A proline sits in a surface loop of the Ppx/GppA phosphatase from Streptococcus, among hydrophobic side chains and lysines. This is the target site for an 83-residue minibinder. All structures and binding effects here are computed, not measured, and may be mistaken.

Target sequence: MNYGIVDIGSNTIRLNVYQVEENGYTILFSKKYTVGLASYFEEDKLSREGIEGLKVTISNILDIKKSVKIEQMLFFATASLRNATNNQEIIVEVKDELGITIDLLSQDEESRLGHIGIEEVYGKTDGLFVDIGGGSSEVAIYQDDGIVGDASLSIGSLSLSKEFVKEILPVEAEFFAMRNHVKGLLKSKTDLGTFETLFGIGGTVRAIGRVIQSMGKTESSTQFSVKQLKNLSKKMVSYDKRAFKTLIKIAPDRLHTFVPGMAILLEICKKYDVEMVFVSNKGIREGYLLDYLEKNK

Starting binder: MSEREIIKELLIVILDKLIASDPGNRKDNGNLDLGLSTFEQLLMILPKYQEAADYFEGWAKSNDPDLRQFAIDLLRQYIKEFD

Predicted complex (target, then binder):
Amino acid sequence: MNYGIVDIGSNTIRLNVYQVEENGYTILFSKKYTVGLASYFEEDKLSREGIEGLKVTISNILDIKKSVKIEQMLFFATASLRNATNNQEIIVEVKDELGITIDLLSQDEESRLGHIGIEEVYGKTDGLFVDIGGGSSEVAIYQDDGIVGDASLSIGSLSLSKEFVKEILPVEAEFFAMRNHVKGLLKSKTDLGTFETLFGIGGTVRAIGRVIQSMGKTESSTQFSVKQLKNLSKKMVSYDKRAFKTLIKIAPDRLHTFVPGMAILLEICKKYDVEMVFVSNKGIREGYLLDYLEKNK
Amino acid sequence: MSEREIIKELLIVILDKLIASDPGNRKDNGNLDLGLSTFEQLLMILPKYQEAADYFEGWAKSNDPDLRQFAIDLLRQYIKEFD
């Protein structure tokens, strides 16, 4: 059976189509739609233009059922739509016009589902888990299948870019200002000691791993040292030619958010004395699928 | 590099993805999807390229190959202005 999982995020809407069998699942394909919903907010309401853009995107996603047999297509939304003061009106309008229900996730549900996805790759592990998004960063410490610490931030790579970067790319002073801001936010959070490893999910951490792999000629994009992260950040703030040509080749749509995302990851790693980052290619979308399948046995 | 040179490289990537696309089948072209995503991100920070994006959007809605060609020609002009 094929399941479509649609993640309505702050910057992107992402579709994953999974083939589910008795012994597990495989991803058949994914599509990314850069809608930029965060830029369509007017005093905490999603504008009419933003609502129409959302509906067009959902309609295009639903059209995929014309070419691929999909038994269930499930829609969830995170920070931007969750925090919109008109989100219930939007949910009703989408239901009435397009016949789909958007599941508004709490931040706790985001963290829980992301952790399920990480466990699919790395098995049951205690430790530090991070998902750096455009509008928020989920930071959780897990022990014995429970959250024992939460250092989640109301900022992400896009929001940090908008606040601190005057042009498109941060100059060195802006980079340090971003890092100091993140450091300040983290000081108010639970201090549960140190973690030699961090498990990261989401597009920001994956893109960092891919750029480090390409520049360092390493065999894996799913792990890197904090030393490698620091070295890349120095190259990015000095506008190193090879570093930026690599970024443009690998993730051109992250040009303005890559370095802000690095600032967030660097400060999290510093707070918890991280030495190594492990990147999961499975996250909240896989967690959502698995949680749905478990609840609907 | 300078920020200006980086923006030029980004426009070249967008153009290359558009040229590699199937002019008659926009929805089934992964190169175009990345090019559009990149362009949409660029417009959030540099709206001066809006005219090319309008041709892109028109093509996406109609599959009119003339609109695709107008976007290509305009992107080539933008890139030339960096020389």
């Amino acid at each position: 059976m094929n399941y479509g999982i649609v993640d309505i995020g702050s910057n992107t809407i992402r579709l994953n189509v999974y083939q589910v069998e008795e012994n597990g699942y495989t991803i058949l394909f994914s599509k990314k739609y850069t809608v930029g919903l965060a830029s369509y907010f007017e005093e905490d309401k999603l504008s009419r233009e933003g609502i129409e853009g959302l509906k067009v995107t959902i309609s295009n996603i639903l059209d995929i059922k014309k070419s691929v047999k999909i038994e269930q297509m499930l829609f969830f939304a995170t920070a931007s739509l969750r925090n919109a003061t008109n989100n219930q009106e939007i949910i009703v309008e989408v239901k009435d016009e397009l016949g789909i229900t958007i599941d508004l996730l709490s931040q706790d549900e985001e963290s829980r589902l992301g952790h399920i996805g990480i466990e699919e790759v790395y098995g049951k592990t205690d430790g530090l888990f991070v998902d750096i998004g455009g509008g928020s960063s989920e930071v959780a410490i897990y022990q014995d299948d429970g959250i024992v610490g939460d250092a989640s931030l109301s900022i992400g790579s896009l929001s940090l870019s908008k606040e601190f970067v005057k042009e498109i790319l941060p100059v060195e002073a802006e980079f340090f200002a971003m890092r100091n801001h993140v450091k300040g936010l983290l000081k108010s959070k639970t201090d549960l000691g140190t973690f030699e490893t961090l498990f990261g999910i989401g597009g920001t951490v994956r893109a960092i791993g891919r750029v480090i792999q390409s520049m360092g000629k390493t065999e894996s994009s799913t792990q890197f040292s904090v030393k490698q992260l620091k070295n890349l950040s120095k190259k990015m703030v000095s506008y190193d030619k090879r570093a930026f040509k690599t970024l443009i080749k690998i993730a051109p749509d992250r040009l303005h958010t890559f370095v802000p995302g690095m600032a967030i990851l660097l400060e999290i790693c510093k707070k918890y004395d991280v030495e190594m980052v492990f990147v999961s290619n499975k996250g909240i979308r896989e967690g959502y699928l698995l949680d749905y399948l478990e609840k609907n046995k | 590099m300078s920020e200006r040179e980086i923006i030029k490289e980004l426009l070249i990537v967008i153009l290359d993805k558009l040229i590699a696309s199937d002019p008659g089948n926009r929805k089934d072209n992964g190169n175009l999807d990345l090019g559009l995503s990149t362009f949409e991100q660029l417009l959030m920070i540099l709206p001066k390229y809006q005219e090319a994006a309008d041709y892109f959007e028109g093509w996406a809605k109609s599959n009119d190959p003339d609109l695709r060609q107008f976007a290509i020609d305009l992107l080539r002009q933008y890139i030339k202005e960096f020389d």

That proline, target P252, touches L10 and V13 on the binder's first helix and L34 and T38 on its second. Each variant is compared with the parent, the best design so far.

## First-helix entrance

What does M1→E/E3→N/I6→Q do?

Predicted affinity falls sharply. In the parent, M1 rests on target K241, E3 hydrogen-bonds to the target backbone at I168 and L169, and I6 meets target L169, F244 and L255. The variant cannot be placed reliably. Losing hydrophobic side chains may hurt, but the edits cannot be separated.

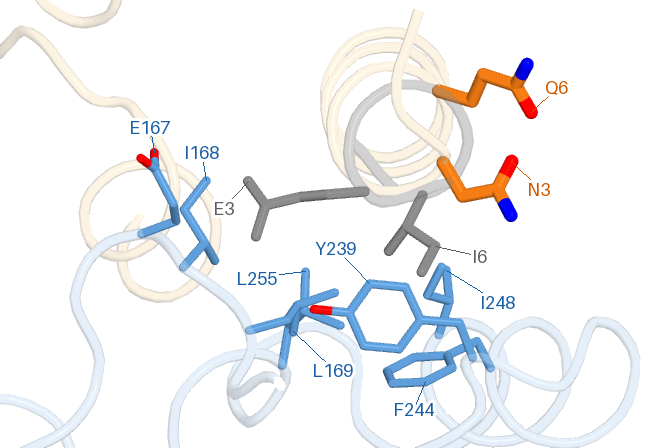
E3→N/I6→Q overlaid on the parent's pose near target I168, L169 and F244, with old side chains gray, new ones orange and target residues blue. Throughout, dashed lines are the polar contacts of just the one model drawn; the description keeps to bonds found in a majority of the models.

## Position 34

How does L34→H fare in the second helix?

It is a poorer predicted binder. Leucine lies against target P252, whereas histidine finds no lasting partner. The nonpolar proline ring probably suits a hydrocarbon neighbour better than a polar one.

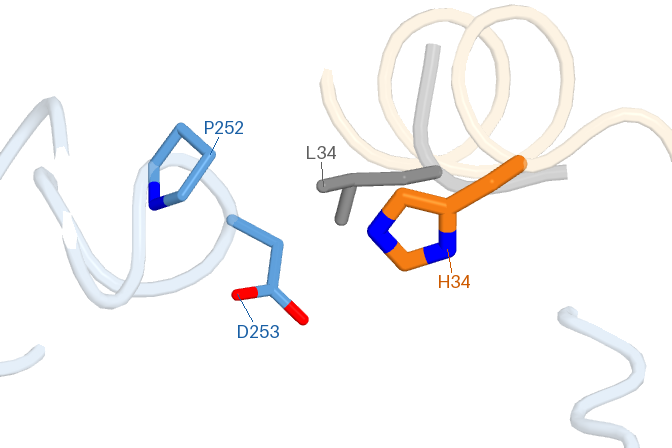
L34→H beside target P252 and D253.

## Connecting loop and second helix

What follows from R26→Y/E40→Q/Q41→V?

Predicted affinity rises greatly, and this becomes the parent. In the binder's loop, R26 has no stable contact, but Y26 reaches target F29 and V68. Binder Q40 still touches target T34, and V41 stays against target D253 and H256 while giving up the hydrogen bond to H256. Added nonpolar packing may explain the gain, though no edit is tested alone.

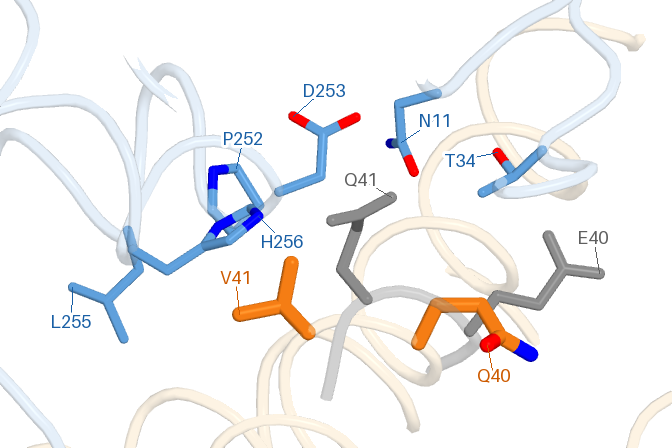
E40→Q/Q41→V near target T34, D253 and H256.

## Positions 1, 33 and 38

What happens with M1→D/D33→M/T38→Y?

The result is a much poorer predicted binder, with no dependable pose. The parent's M1 lies along target K241 and K245, D33 forms a salt bridge with target K31, and T38 touches target P252. Methionine cannot keep that bridge, and tyrosine may crowd the proline.

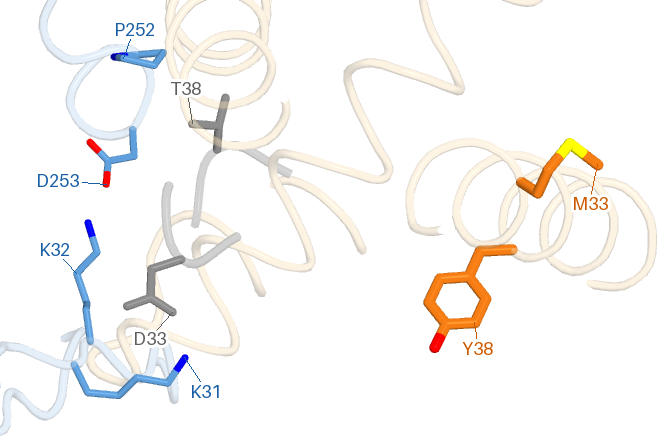
D33→M/T38→Y on the parent's pose, near target K31, K32 and P252.

## Positions 1, 3 and 33

How does M1→K/E3→V/D33→Q compare?

Predicted affinity drops steeply, and the binder's placement is uncertain. Lysine would put a positive charge where M1 meets the target's lysines, while glutamine removes the charge that pairs with target K31. Valine also replaces a side chain touching target I168, so blame cannot be assigned.

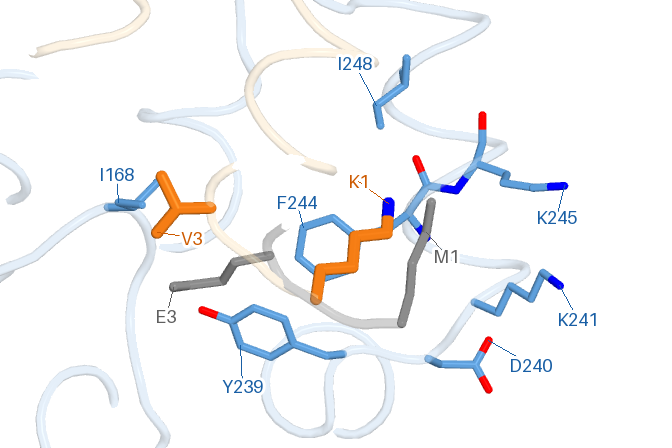
M1→K/E3→V on the parent's pose, near target I168, K241 and K245.

## Positions 1, 37 and 45

What is the effect of M1→L/S37→Y/I45→R?

It brings a large fall in predicted affinity. In the parent, S37 hydrogen-bonds to target D253 and I45 leans on target I168. No trustworthy pose emerges for the variant. Tyrosine may be too bulky and arginine too polar for these places, and the leucine's part is unknown.

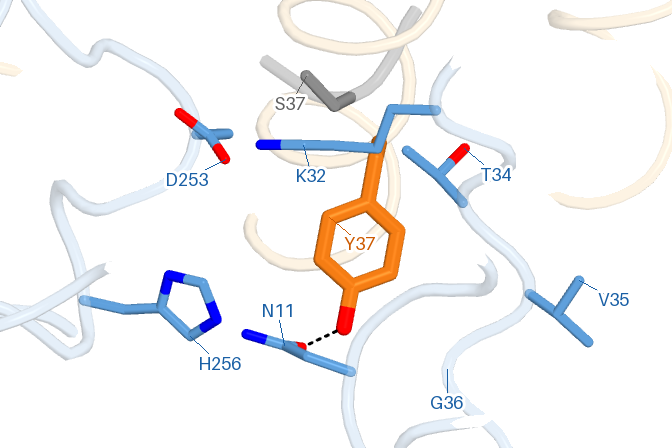
S37→Y among target K32, T34 and D253.

## After the second helix

What does L46→P do in this loop?

It makes a far poorer predicted binder. Leucine only grazes target I168, and proline has no steady contact, a small difference for such a loss. Farther away, binder M1 leaves target K245 and binder E9 leaves target I248. Proline's rigid backbone may reshape the loop and shift the helices.

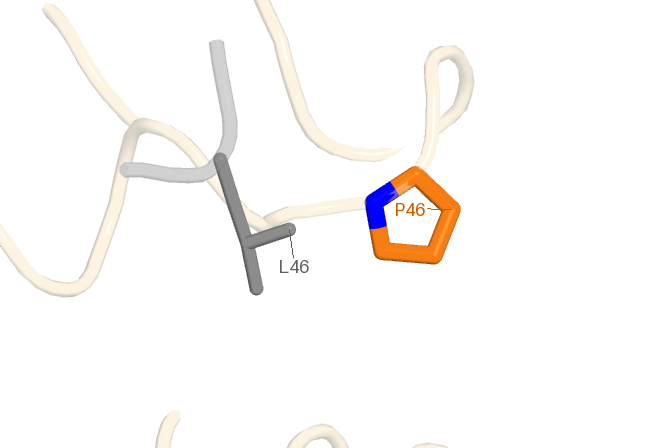
L46→P, with the parent laid onto the variant's pose.

## Position 38

How does T38→I turn out?

Predicted affinity falls a long way. Isoleucine keeps threonine's contact with target P252 and adds target D253. However, binder L10 and L34 come off the proline, and binder S37 loses its hydrogen bond to D253. The larger side chain seems to displace its neighbours.

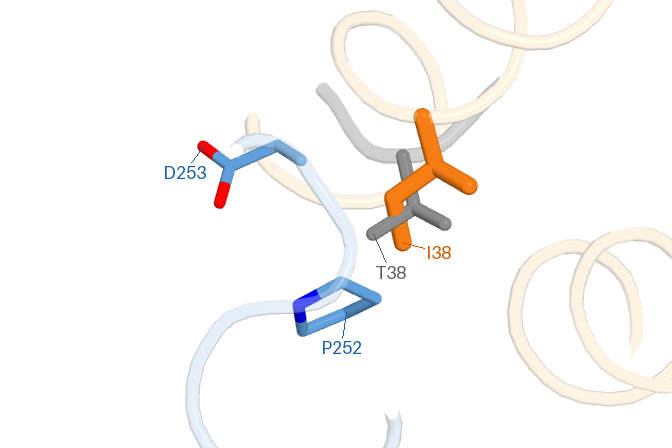
T38→I beside target P252 and D253.

## Around the proline

What comes of L10→W/L34→R/T38→H?

This is a much poorer predicted binder. All three parent residues touch target P252, and their replacements yield no reliable pose. Each is larger, so together they may overfill the space around the ring.

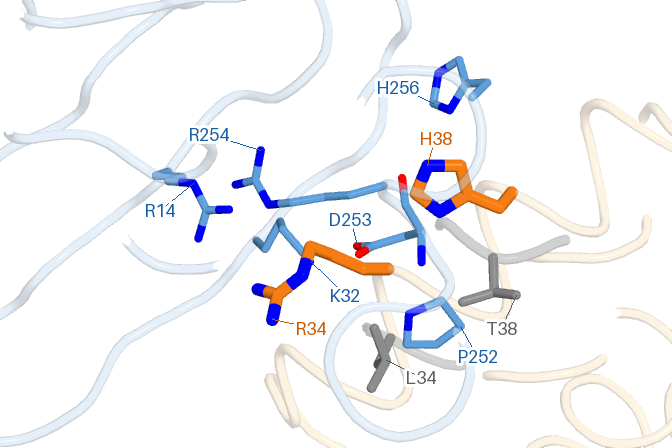
L34→R/T38→H on the parent's pose, near target P252 and D253.

## Positions 2, 34 and 44

Where does S2→T/L34→E/M44→K lead?

Predicted affinity falls. Binder E34 still touches target P252 but brings a negative charge close to target D253, a plausible source of repulsion. Binder K44 keeps methionine's contact with target H256 and adds target I168. Position 2 has no regular partner either way.

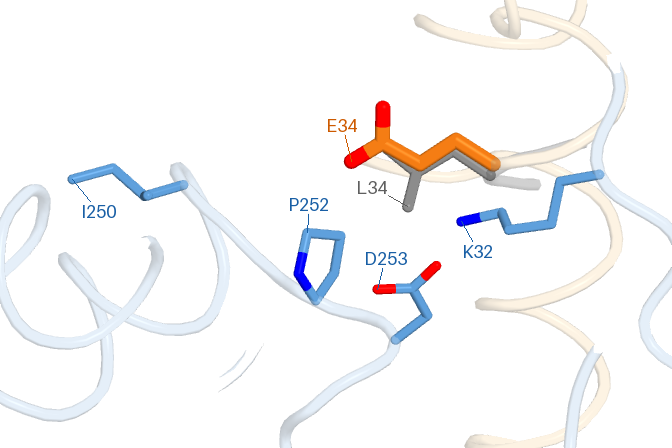
L34→E near target P252 and D253.

## Position 2

And S2→T by itself?

It is a better predicted binder and becomes the parent. Neither side chain holds onto the target from this opening loop, so the effect looks indirect. Binder M1, L10 and V41 gain contacts with target F244, I248 and L255 respectively, while binder E3 and I6 lose some. The previous variant's decline therefore points to L34→E, M44→K or both.

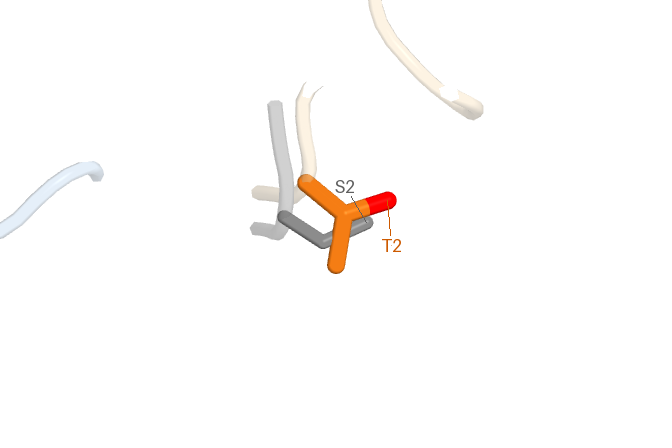
S2→T, with no target residue near enough to draw.

## Position 5

What does E5→G change in the first helix?

Predicted affinity falls heavily. Glutamate forms a salt bridge with target K241, and glycine has no side chain to replace it. Glycine also tends to loosen helices, which may add to the cost.

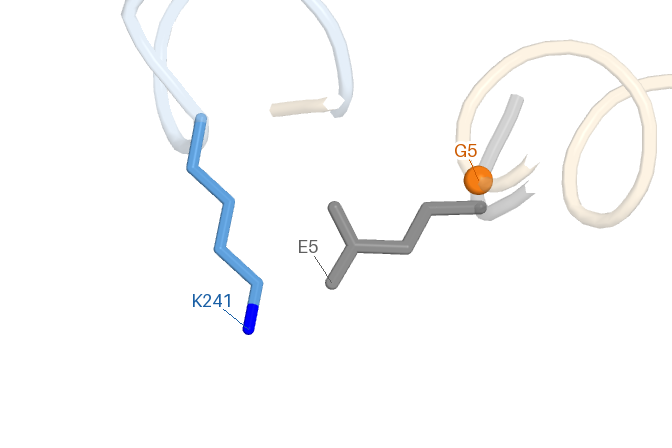
E5→G beside target K241.

## Position 33

How does D33→H perform in the second helix?

The variant is a poorer predicted binder. Histidine still lies against target K31 and K32, but lacks aspartate's salt bridge to the first and hydrogen bond to the backbone of the second. Packing alone appears not to make up for these polar links.

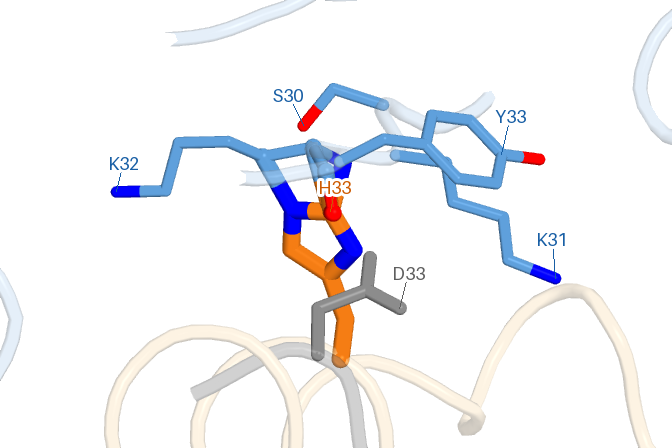
D33→H beside target K31 and K32.

## Position 46

What about L46→D, in the loop after the second helix?

Predicted affinity rises, and the edit joins the parent. Neither residue keeps contact with the target, although binder S37 trades its packing on target T34 for a hydrogen bond to target K32. Aspartate may suit a loop facing water, but the contacts do not settle the cause.

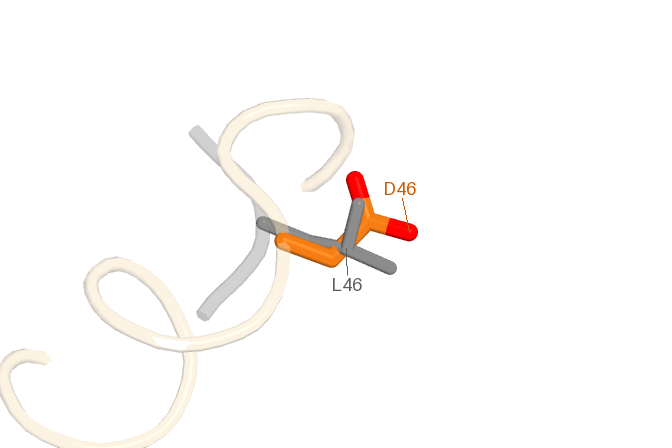
L46→D, with no target residue within drawing distance.

## Position 6

What does I6→R do in the first helix?

It gives a far poorer predicted binder, whose position is unresolved. The parent's isoleucine only brushes target L169, I248 and L255. Yet all are hydrophobic, and a long, charged arginine probably fits badly among them.

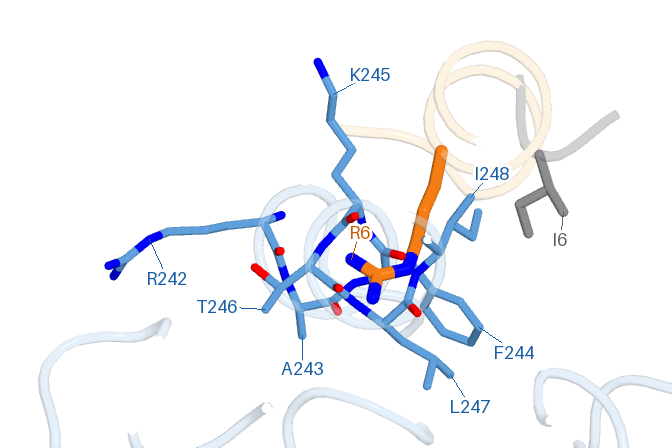
I6→R on the parent's pose, near target F244, K245 and I248.

## Positions 1, 9 and 38

How does M1→V/E9→Y/T38→Y fare?

Predicted affinity drops greatly, leaving no credible pose. The parent's M1 spans target K241, F244 and K245, its E9 meets target K245 and I248, and its T38 touches target P252. Valine has less reach than methionine, and the tyrosines add bulk. Crowding at position 38 would agree with T38→I, though it is not isolated here.

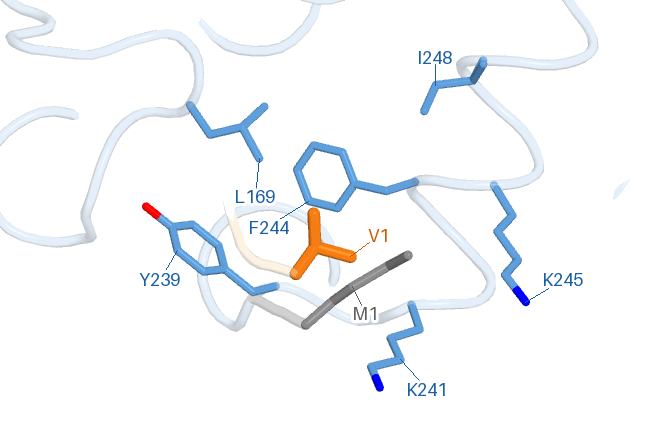
M1→V near target Y239, K241, F244 and K245.

## Positions 5, 6 and 45

What results from E5→D/I6→Y/I45→M?

Predicted affinity is much lower, and the pose is uncertain. Aspartate retains the charge but may fall short of target K241, tyrosine may overfill isoleucine's hydrophobic niche, and methionine changes the shape offered to target I168. Any of these could contribute.

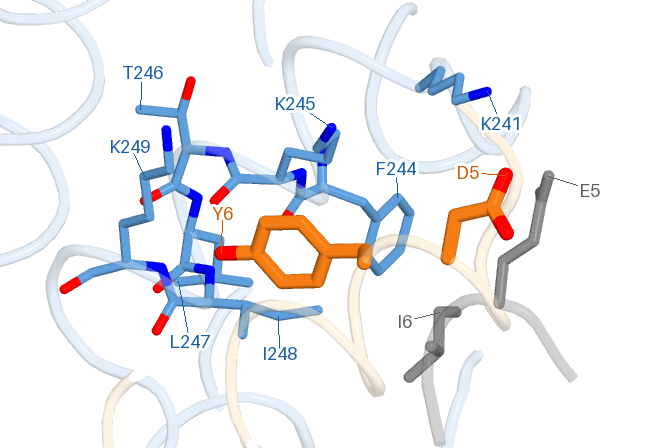
E5→D/I6→Y on the parent's pose, near target K241, F244 and I248.

## The best design

The best design carries S2→T/R26→Y/E40→Q/Q41→V/L46→D. It is a far better predicted binder than the start, with a confidently modelled interface.

Its sequence: MTEREIIKELLIVILDKLIASDPGNYKDNGNLDLGLSTFQVLLMIDPKYQEAADYFEGWAKSNDPDLRQFAIDLLRQYIKEFD

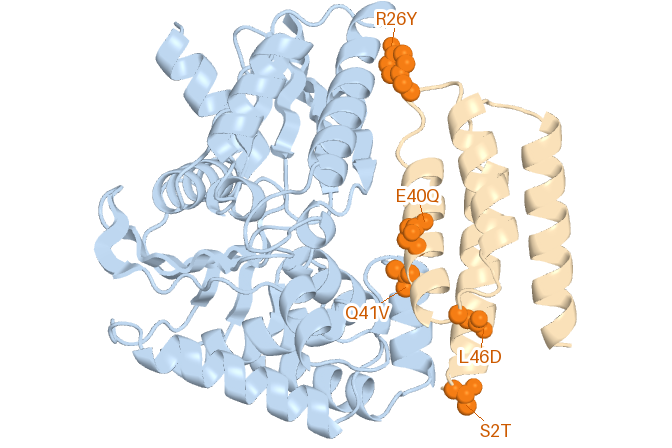
The whole final complex, with the target pale blue, the binder pale orange and side chains that differ from the start as orange spheres.

## What this target wants

The predictions favor closely fitted side chains around target P252 and nearby I248 and L255, supplied by binder L10, V13, L34, T38 and V41. Leucine is preferred at 34 and the small threonine at 38. Binder M1 covers target F244, binder M44 and I45 cover target I168, and binder Y26 reaches target F29 and V68, although these positions, like 10 and 41, are only changed alongside others.

They also favor acids facing the target's lysines, with binder E5 opposite K241 and binder D33 opposite K31, and a small hydrogen-bonding serine at 37 between target K32 and D253. Away from direct contact, threonine at 2 and aspartate at 46 raise predicted affinity.

The predictions count against removing the acids at 5 and 33, adding bulk at 38, placing polar or charged residues at 6 or 34, and putting proline at 46.